# A minibinder for a bacterial transcriptional activator domain

The target is a protein from Candidatus Zambryskibacteria that contains a bacterial transcriptional activator domain. The sequence used here may be just one domain of it.

Target sequence: MEAINNPESFEIFKSRVAEIFKNEGLSEGLKSEIEDWIKLAYERHHKYGSSAEERILIQLQMAQIYGSTEQYDSSWKLLSEAWDYADGMKNTELVKEAEDLIDSIHGRKDQNELS

The binding site is mostly helical, with a few loop residues, and mixes aromatic and aliphatic side chains with charged ones. A 94-residue minibinder faces it with two helices and an N-terminal loop.

Starting binder: MNVNPDQAKYTILHWGGNAVKSAKKVVRAIEDFEELKKEKGELTEEDVEDFIEDLKYHSENFARNSKKFVELAKWAREELHEEGLEIVEEVLAQ

Predicted structure:
Amino acid sequence: MEAINNPESFEIFKSRVAEIFKNEGLSEGLKSEIEDWIKLAYERHHKYGSSAEERILIQLQMAQIYGSTEQYDSSWKLLSEAWDYADGMKNTELVKEAEDLIDSIHGRKDQNELS
Amino acid sequence: MNVNPDQAKYTILHWGGNAVKSAKKVVRAIEDFEELKKEKGELTEEDVEDFIEDLKYHSENFARNSKKFVELAKWAREELHEEGLEIVEEVLAQ
């Protein structure tokens, strides 16, 4: 995996996943790409000895990927877990980030109508 | 209120769950402080400051999440009727 040390940025990956989903739905190929991205993210975290904050950020990114492919149960579970971990650390910024993401993924009709 | 009905259950469960968790931690902070006072007899200025910070943190989480929960629960009751009630009951069961 030549790109493991220089992975596609999260924002680029999220945008590409959303576009593929819009055009083709949640194909087995797209599911596999999402699973591969998740594995790569956790492998980097494990390999580099990353902080608890970085693990929470990975969960928030996963929730956004699941949200952009209409996998709302998975998104909600990850946001709930991320909120709990951030709250256990009393990390106000990550707590609020999780709260803002539930609004952006699940909240407003006009956000859900943009596609 | 401009809420997506298909997603409303997730947001209500999230805000309500966070509010319940925060409320429990407010109570726990008070209980821990009372136990500390019984153990030490006399509290330091740092003990009091730590308690105030802990209480403030959890109370602010509670206020933020409960406001959102109440607003959405009222909407769910009015717009979803039986389904909205079921969602609120699920939160209260946490």

Every structure and outcome here is computed, and none is measured in the laboratory. Each design adds mutations to the working design, the best so far, and is compared with it. Mutations are always in the binder.

## The two binding helices

Design 1 combines Y10->N, D54->R and Y57->Q. In the first helix, Y10 lies against target Y72, D73, W76 and H106 and hydrogen-bonds to D73. In the second, D54 forms a salt bridge with target K90, while Y57 rests on that lysine and hydrogen-bonds to target D87. Predicted affinity falls sharply. No reliable complex emerges, but losing two rings and placing an arginine opposite a lysine could each contribute.

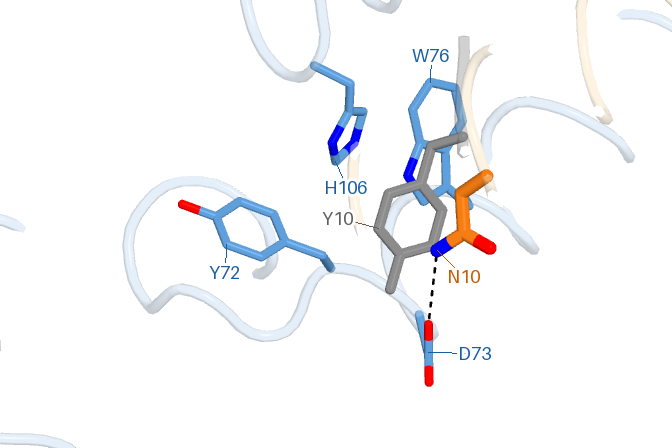
Y10->N beside target Y72, D73, W76 and H106, with the old side chain in gray, the new one in orange and target residues in blue. In every panel, a dashed line is a polar contact in that particular model; only those that persist from model to model count as bonds in the text.

Design 2 makes Y10->F, L13->T and H14->S. Next to Y10 and its aromatic neighbors, L13 grazes target W76, and H14 contacts target L79, S80 and I102. The design ranks about level, so the working design stays. F10 keeps target Y72, D73 and W76 but loses H106 and the hydrogen bond, while S14 reaches only I102. The ring at position 10 may matter more than its hydroxyl.

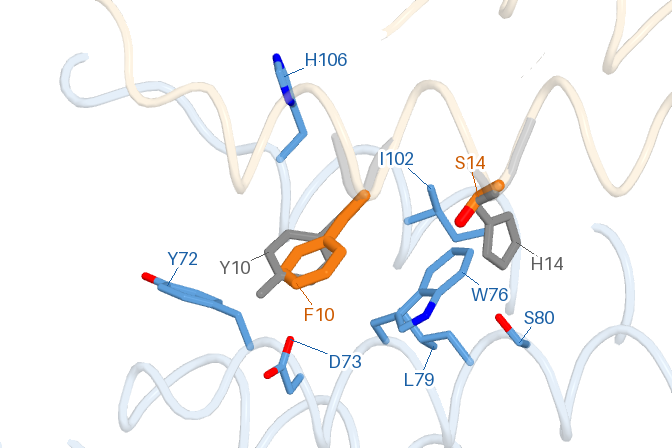
Y10->F and H14->S with target Y72, D73, W76, L79, S80, I102 and H106.

Design 3 introduces F33->Y and E49->K, one in each binding helix, at positions with no steady target contact. Predicted affinity is essentially unchanged. Neither new residue engages the target, which probably explains the indifference, and neither is kept.

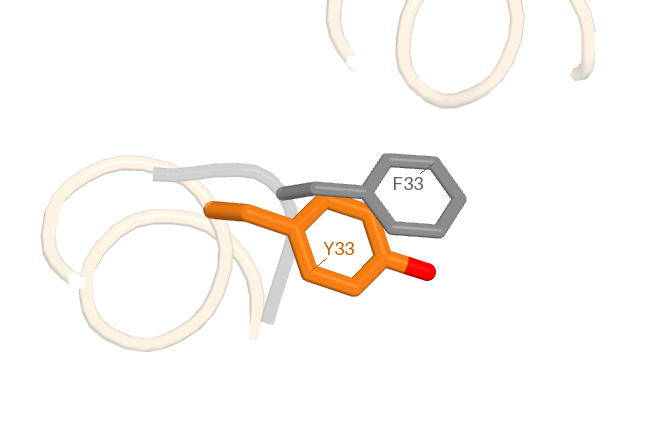
F33->Y, with no target residue near enough to draw.

Design 4 pairs Y57->L with R64->A in the second helix. Y57 spans target D87 and K90, and R64 lies along target K96 and E99, forming a salt bridge with the latter. The predicted effect is strongly negative, and the binder cannot be placed with confidence. Neither replacement can make its predecessor's polar bond, so the helix may lose two anchors at once.

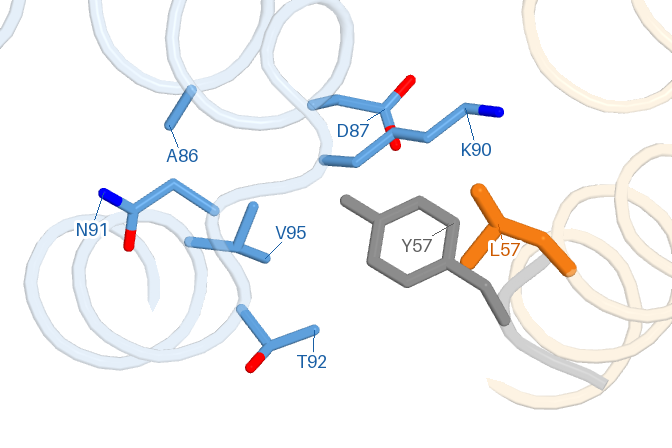
Y57->L with target A86, D87, K90, N91, T92 and V95.

Design 5 carries N18->K, S22->F and Y57->F. N18 rests on target W83, S22 brushes the same ring, and Y57 donates its hydrogen bond to target D87. This is expected to be a much weaker binder, and it has no dependable pose. Phenylalanine lacks the hydroxyl for that bond, though crowding near target W83 is also a possible cause.

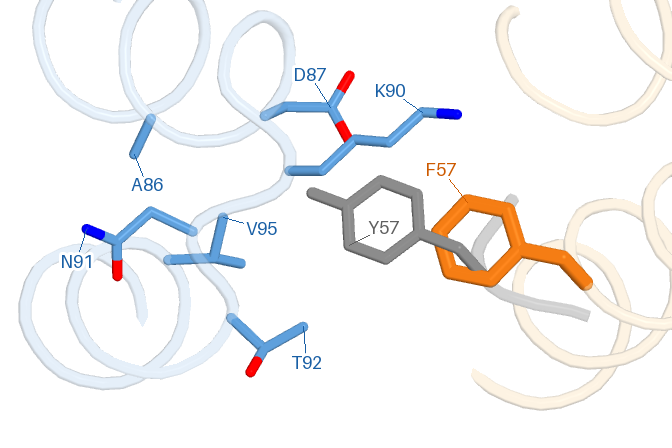
Y57->F with target A86, D87, K90, N91, T92 and V95.

## The N-terminal loop and its neighboring helix

Design 6 makes V3->E, H14->T and N18->D. V3, in the loop, is in marginal contact with target G107, while H14 and N18 cover the stretch around target L79, I102 and W83. It ranks far lower, with no trustworthy placement. One possible reason is that D18 brings negative charge toward a surface already bearing target D84 and E99.

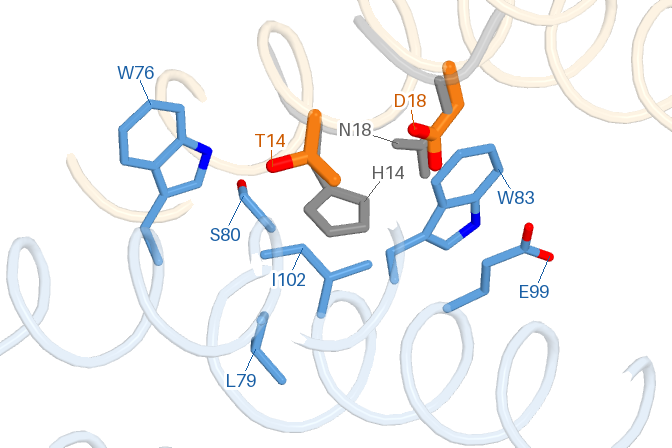
H14->T and N18->D, laid onto the earlier pose, with target W76, L79, S80, W83, E99 and I102.

Design 7 combines Q7->E, H14->N and R64->F. Loop residue Q7 touches target Y72 and hydrogen-bonds to H106, H14 sits by target L79 and I102, and R64 pairs with target E99. The set is predicted to weaken binding greatly, and the pose is uncertain. As in design 4, the arginine's charge is gone, although the other mutations prevent a firm attribution.

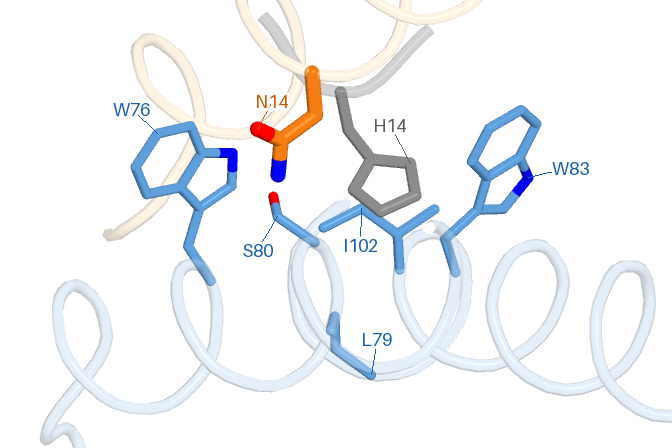
H14->N, laid onto the earlier pose, with target W76, L79, S80, W83 and I102.

Design 8 tests N2->E and N18->I. N2 skims target R108 and D110, and N18 lies on target W83. The predicted effect is neutral, and the mutations are set aside. E2 makes no steady contact, while I18 keeps target W83 and adds E99, as binder R64 loses some packing. An uncharged, hydrophobic side chain seems acceptable against the tryptophan.

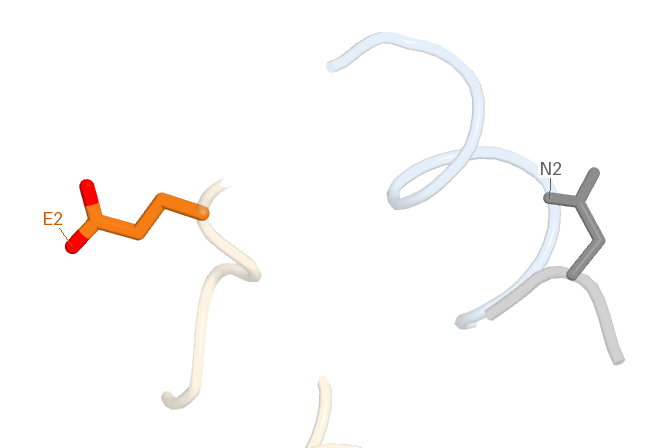
N2->E, with the old binder laid onto the new pose and no target residue near enough to draw.

Design 9 makes Q7->D and K25->A. Q7 reaches target Y72 and H106, and K25, in the first helix, forms a salt bridge with target D87. Predicted affinity drops steeply. The shorter D7 only grazes its partners and loses the hydrogen bond, and A25 has no lasting contact. The binder appears to loosen at both ends of the site.

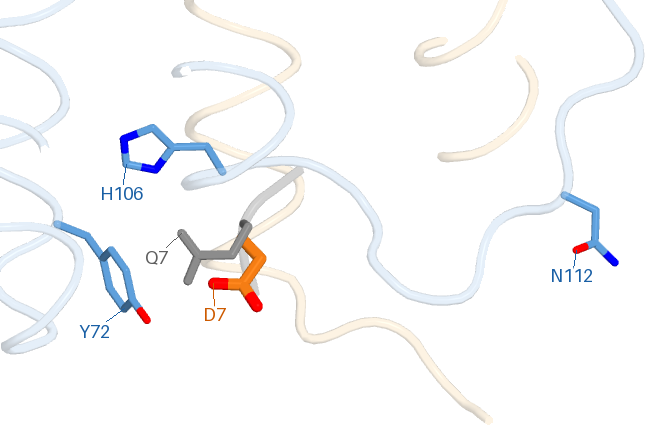
Q7->D with target Y72, H106 and N112.

Design 10 introduces N2->W and S22->M, where the old residues lightly touch target R108 and D110, and target W83, respectively. It ranks lower. Both larger side chains remain peripheral, and despite small gains around target W83 and D87, binder Y10 loses target Y72, D73 and H106. The added bulk may ease Y10 out of its seat.

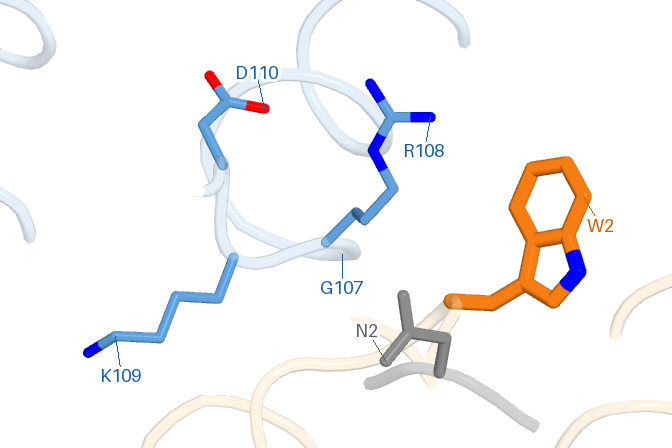
N2->W with target G107, R108, K109 and D110.

Design 11 carries P5->A, Q7->N and Y57->K. P5 has no steady partner, Q7 bonds to target H106, and Y57 sits between target D87 and K90. A much weaker binder is expected, and no convincing complex forms in the prediction. Asparagine may be too short at position 7, and K57 would trade a ring for a positive charge beside target K90.

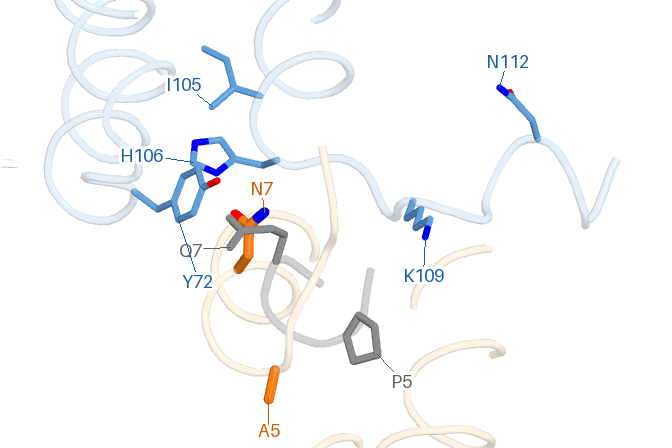
Q7->N and P5->A with target Y72, I105, H106, K109 and N112.

## Around target W83, D87 and K90

Design 12 pairs P5->D, at a loop position free of steady contacts, with D54->Y, which replaces the salt-bridge partner of target K90. The predicted effect is large and negative, leaving the pose unresolved. Loss of the charge pair is a plausible cause, consistent with design 1, but removing the proline could also alter the loop.

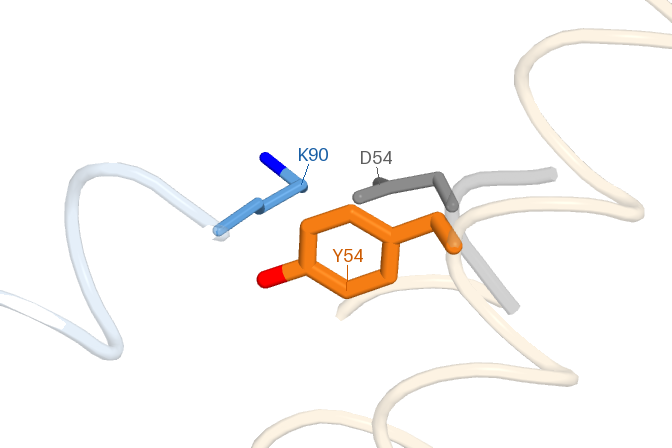
D54->Y with target K90.

Design 13 makes N2->D, N18->Q and K25->T. These residues respectively skim target R108 and D110, rest on target W83 and pair with target D87. It ranks far below the working design and has no reliable pose. Threonine cannot replace the lysine's salt bridge, a loss shared with design 9 and perhaps part of the reason.

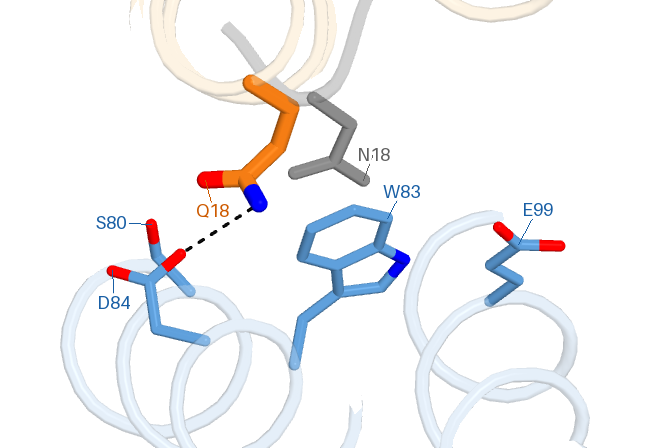
N18->Q with target S80, W83, D84 and E99.

Design 14 combines L13->F, Y57->W and K68->H. L13 grazes target W76, Y57 engages target D87 and K90, and K68 forms a salt bridge with target D103. Predicted affinity holds about steady, and the working design stands. F13 now packs against target W76. W57 keeps the bond to target D87 and spreads over K90, N91, T92 and V95, while H68 loses contact. Gains and losses may cancel. Tryptophan, like tyrosine, offers both a ring and a hydrogen-bond donor, a combination that Q, L, F and K lack.

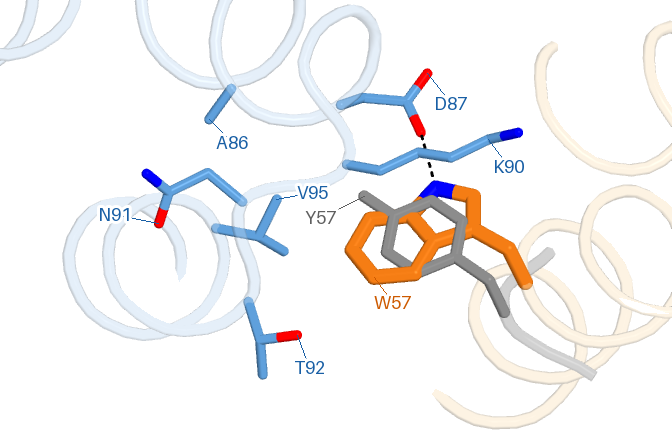
Y57->W with target A86, D87, K90, N91, T92 and V95.

Design 15 tests V3->E, K21->E and H58->Y. V3 brushes target G107, K21 lies on target W83 and pairs with D84, and H58 just reaches target D87 and K90. The mutations are predicted to weaken binding. Y58 packs more closely and bonds to the backbone of target G88, but E21 sets a negative charge beside target D84, and binder N65 loses its bond to target E99. Repulsion probably helps outweigh the new packing.

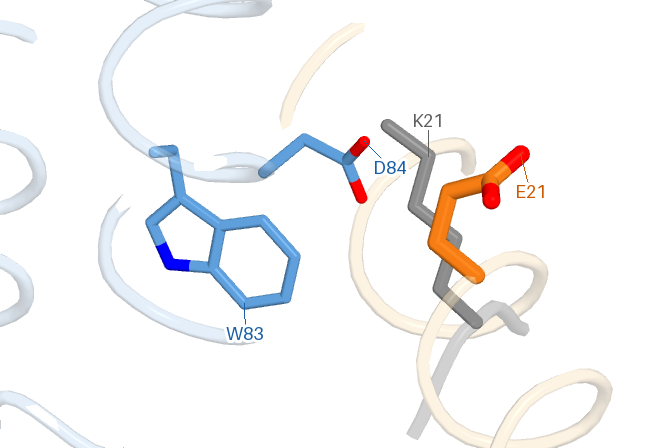
K21->E with target W83 and D84.

## The first helix against target E99, I102 and D103

Design 16 makes T11->P, W15->F and E86->K. T11 touches target H106 and G107, W15 lies on target E99 and I102, and E86, in the third helix, has no steady contact. Predicted affinity rises sharply, and this becomes the working design. P11 meets target I102 and H106, and F15 adds target D103. Binder H14 gains a hydrogen bond to the backbone of target A98, and K21 gains one to target S80. Proline is often tolerated near the start of a helix, and with the smaller ring at 15 it may let this helix seat more closely. K86 makes no contact, though it could help offset the site's negative charge. No single mutation can be credited.

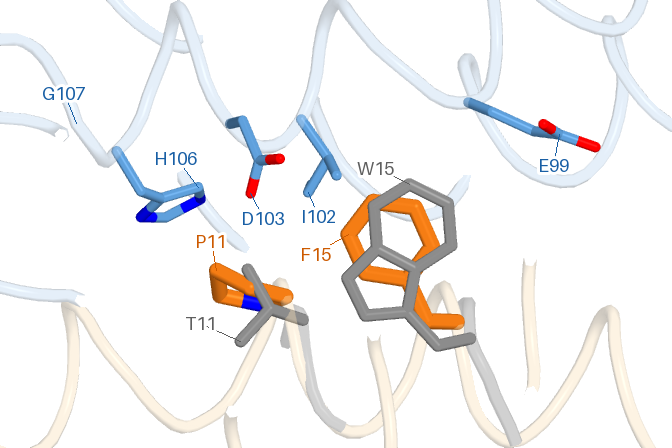
W15->F and T11->P with target E99, I102, D103, H106 and G107.

Design 17 adds P11->Y and H14->F to this working design. P11 rests on target I102 and H106, while H14 contacts target W76, L79, E99 and I102 and bonds to the A98 backbone. It ranks lower. F14 fits among target L79, S80, W83, A98, E99 and I102, without the backbone bond. Y11 leaves the proline's partners to bond with target D103, which binder F15 no longer touches. Tyrosine may be too bulky at position 11.

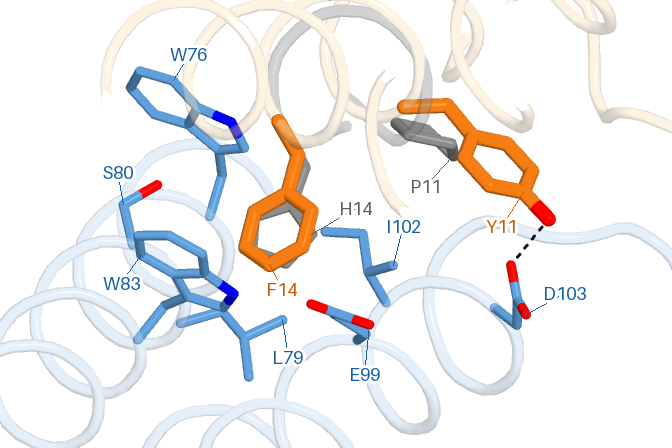
H14->F and P11->Y with target W76, L79, S80, W83, E99, I102 and D103.

Design 18 carries Y10->M, P11->L and K25->V. Y10 occupies the patch around target Y72 and W76, P11 sits against target I102 and H106, and K25 pairs with target D87. Binding is predicted to weaken severely. The binder shifts: M10 keeps only target W76, L11 touches W76 and H106, and V25 has no steady partner. Losing the ring, the proline and the salt bridge together probably leaves the helix poorly anchored.

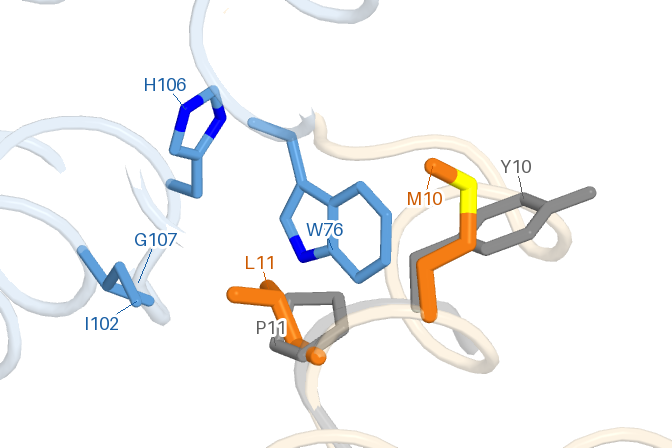
Y10->M and P11->L, with the old binder laid onto the new pose, beside target W76, I102, H106 and G107.

Design 19 pairs H14->F with F15->R. H14 sits between target L79 and I102, bonded to the A98 backbone, and F15 covers target E99, I102 and D103. This is expected to be a stronger binder, and it becomes the working design. F14 makes the same broad contacts as in design 17, and R15 forms salt bridges with target E99 and D103. Binder N4 and Q7 also gain hydrogen bonds to target H106. Since F14 appears in a lower-ranked design too, its value seems to depend on its neighbors, here a compact proline and an arginine that complements two acids.

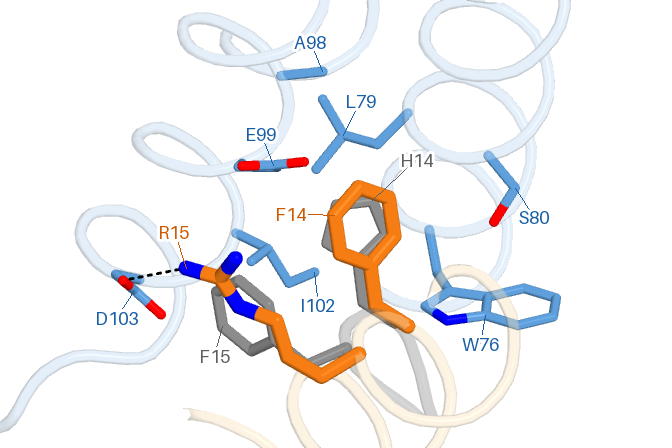
H14->F and F15->R with target W76, L79, S80, A98, E99, I102 and D103.

## The whole interface

Design 19 is the best overall. It differs from the start by T11->P, H14->F, W15->R and E86->K, ranks far higher, and has a confidently predicted interface.

Final binder: MNVNPDQAKYPILFRGGNAVKSAKKVVRAIEDFEELKKEKGELTEEDVEDFIEDLKYHSENFARNSKKFVELAKWAREELHEEGLKIVEEVLAQ

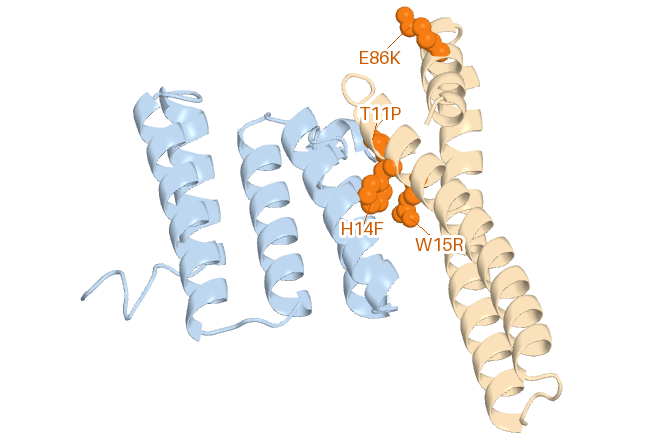
The final complex, with the target in pale blue, the binder in pale orange and side chains that differ from the start as orange spheres.

The predictions favor a first helix with an aromatic ring at position 10 against target Y72 and W76, proline at 11 by target H106, and phenylalanine at 14 between target L79, W83 and I102 when arginine at 15 pairs with target E99 and D103. Position 18 accepts asparagine or isoleucine against target W83. In the loop, glutamine at 7 has the reach to bond with target H106.

Around this core they favor complementary charges: binder K21 and K25 for target D84 and D87, binder D54 for target K90, and binder R64 for target E99. Position 57 appears to need a ring that can donate a hydrogen bond to target D87. Binder N61 and N65 add bonds to target D87 and E99.

Because mutations come in groups, these preferences remain inferences. The predictions argue against placing like charges together, removing the salt bridges at 25, 54 or 64, shortening Q7, stripping the ring from 10 or 57, and adding bulk at 11 or 22.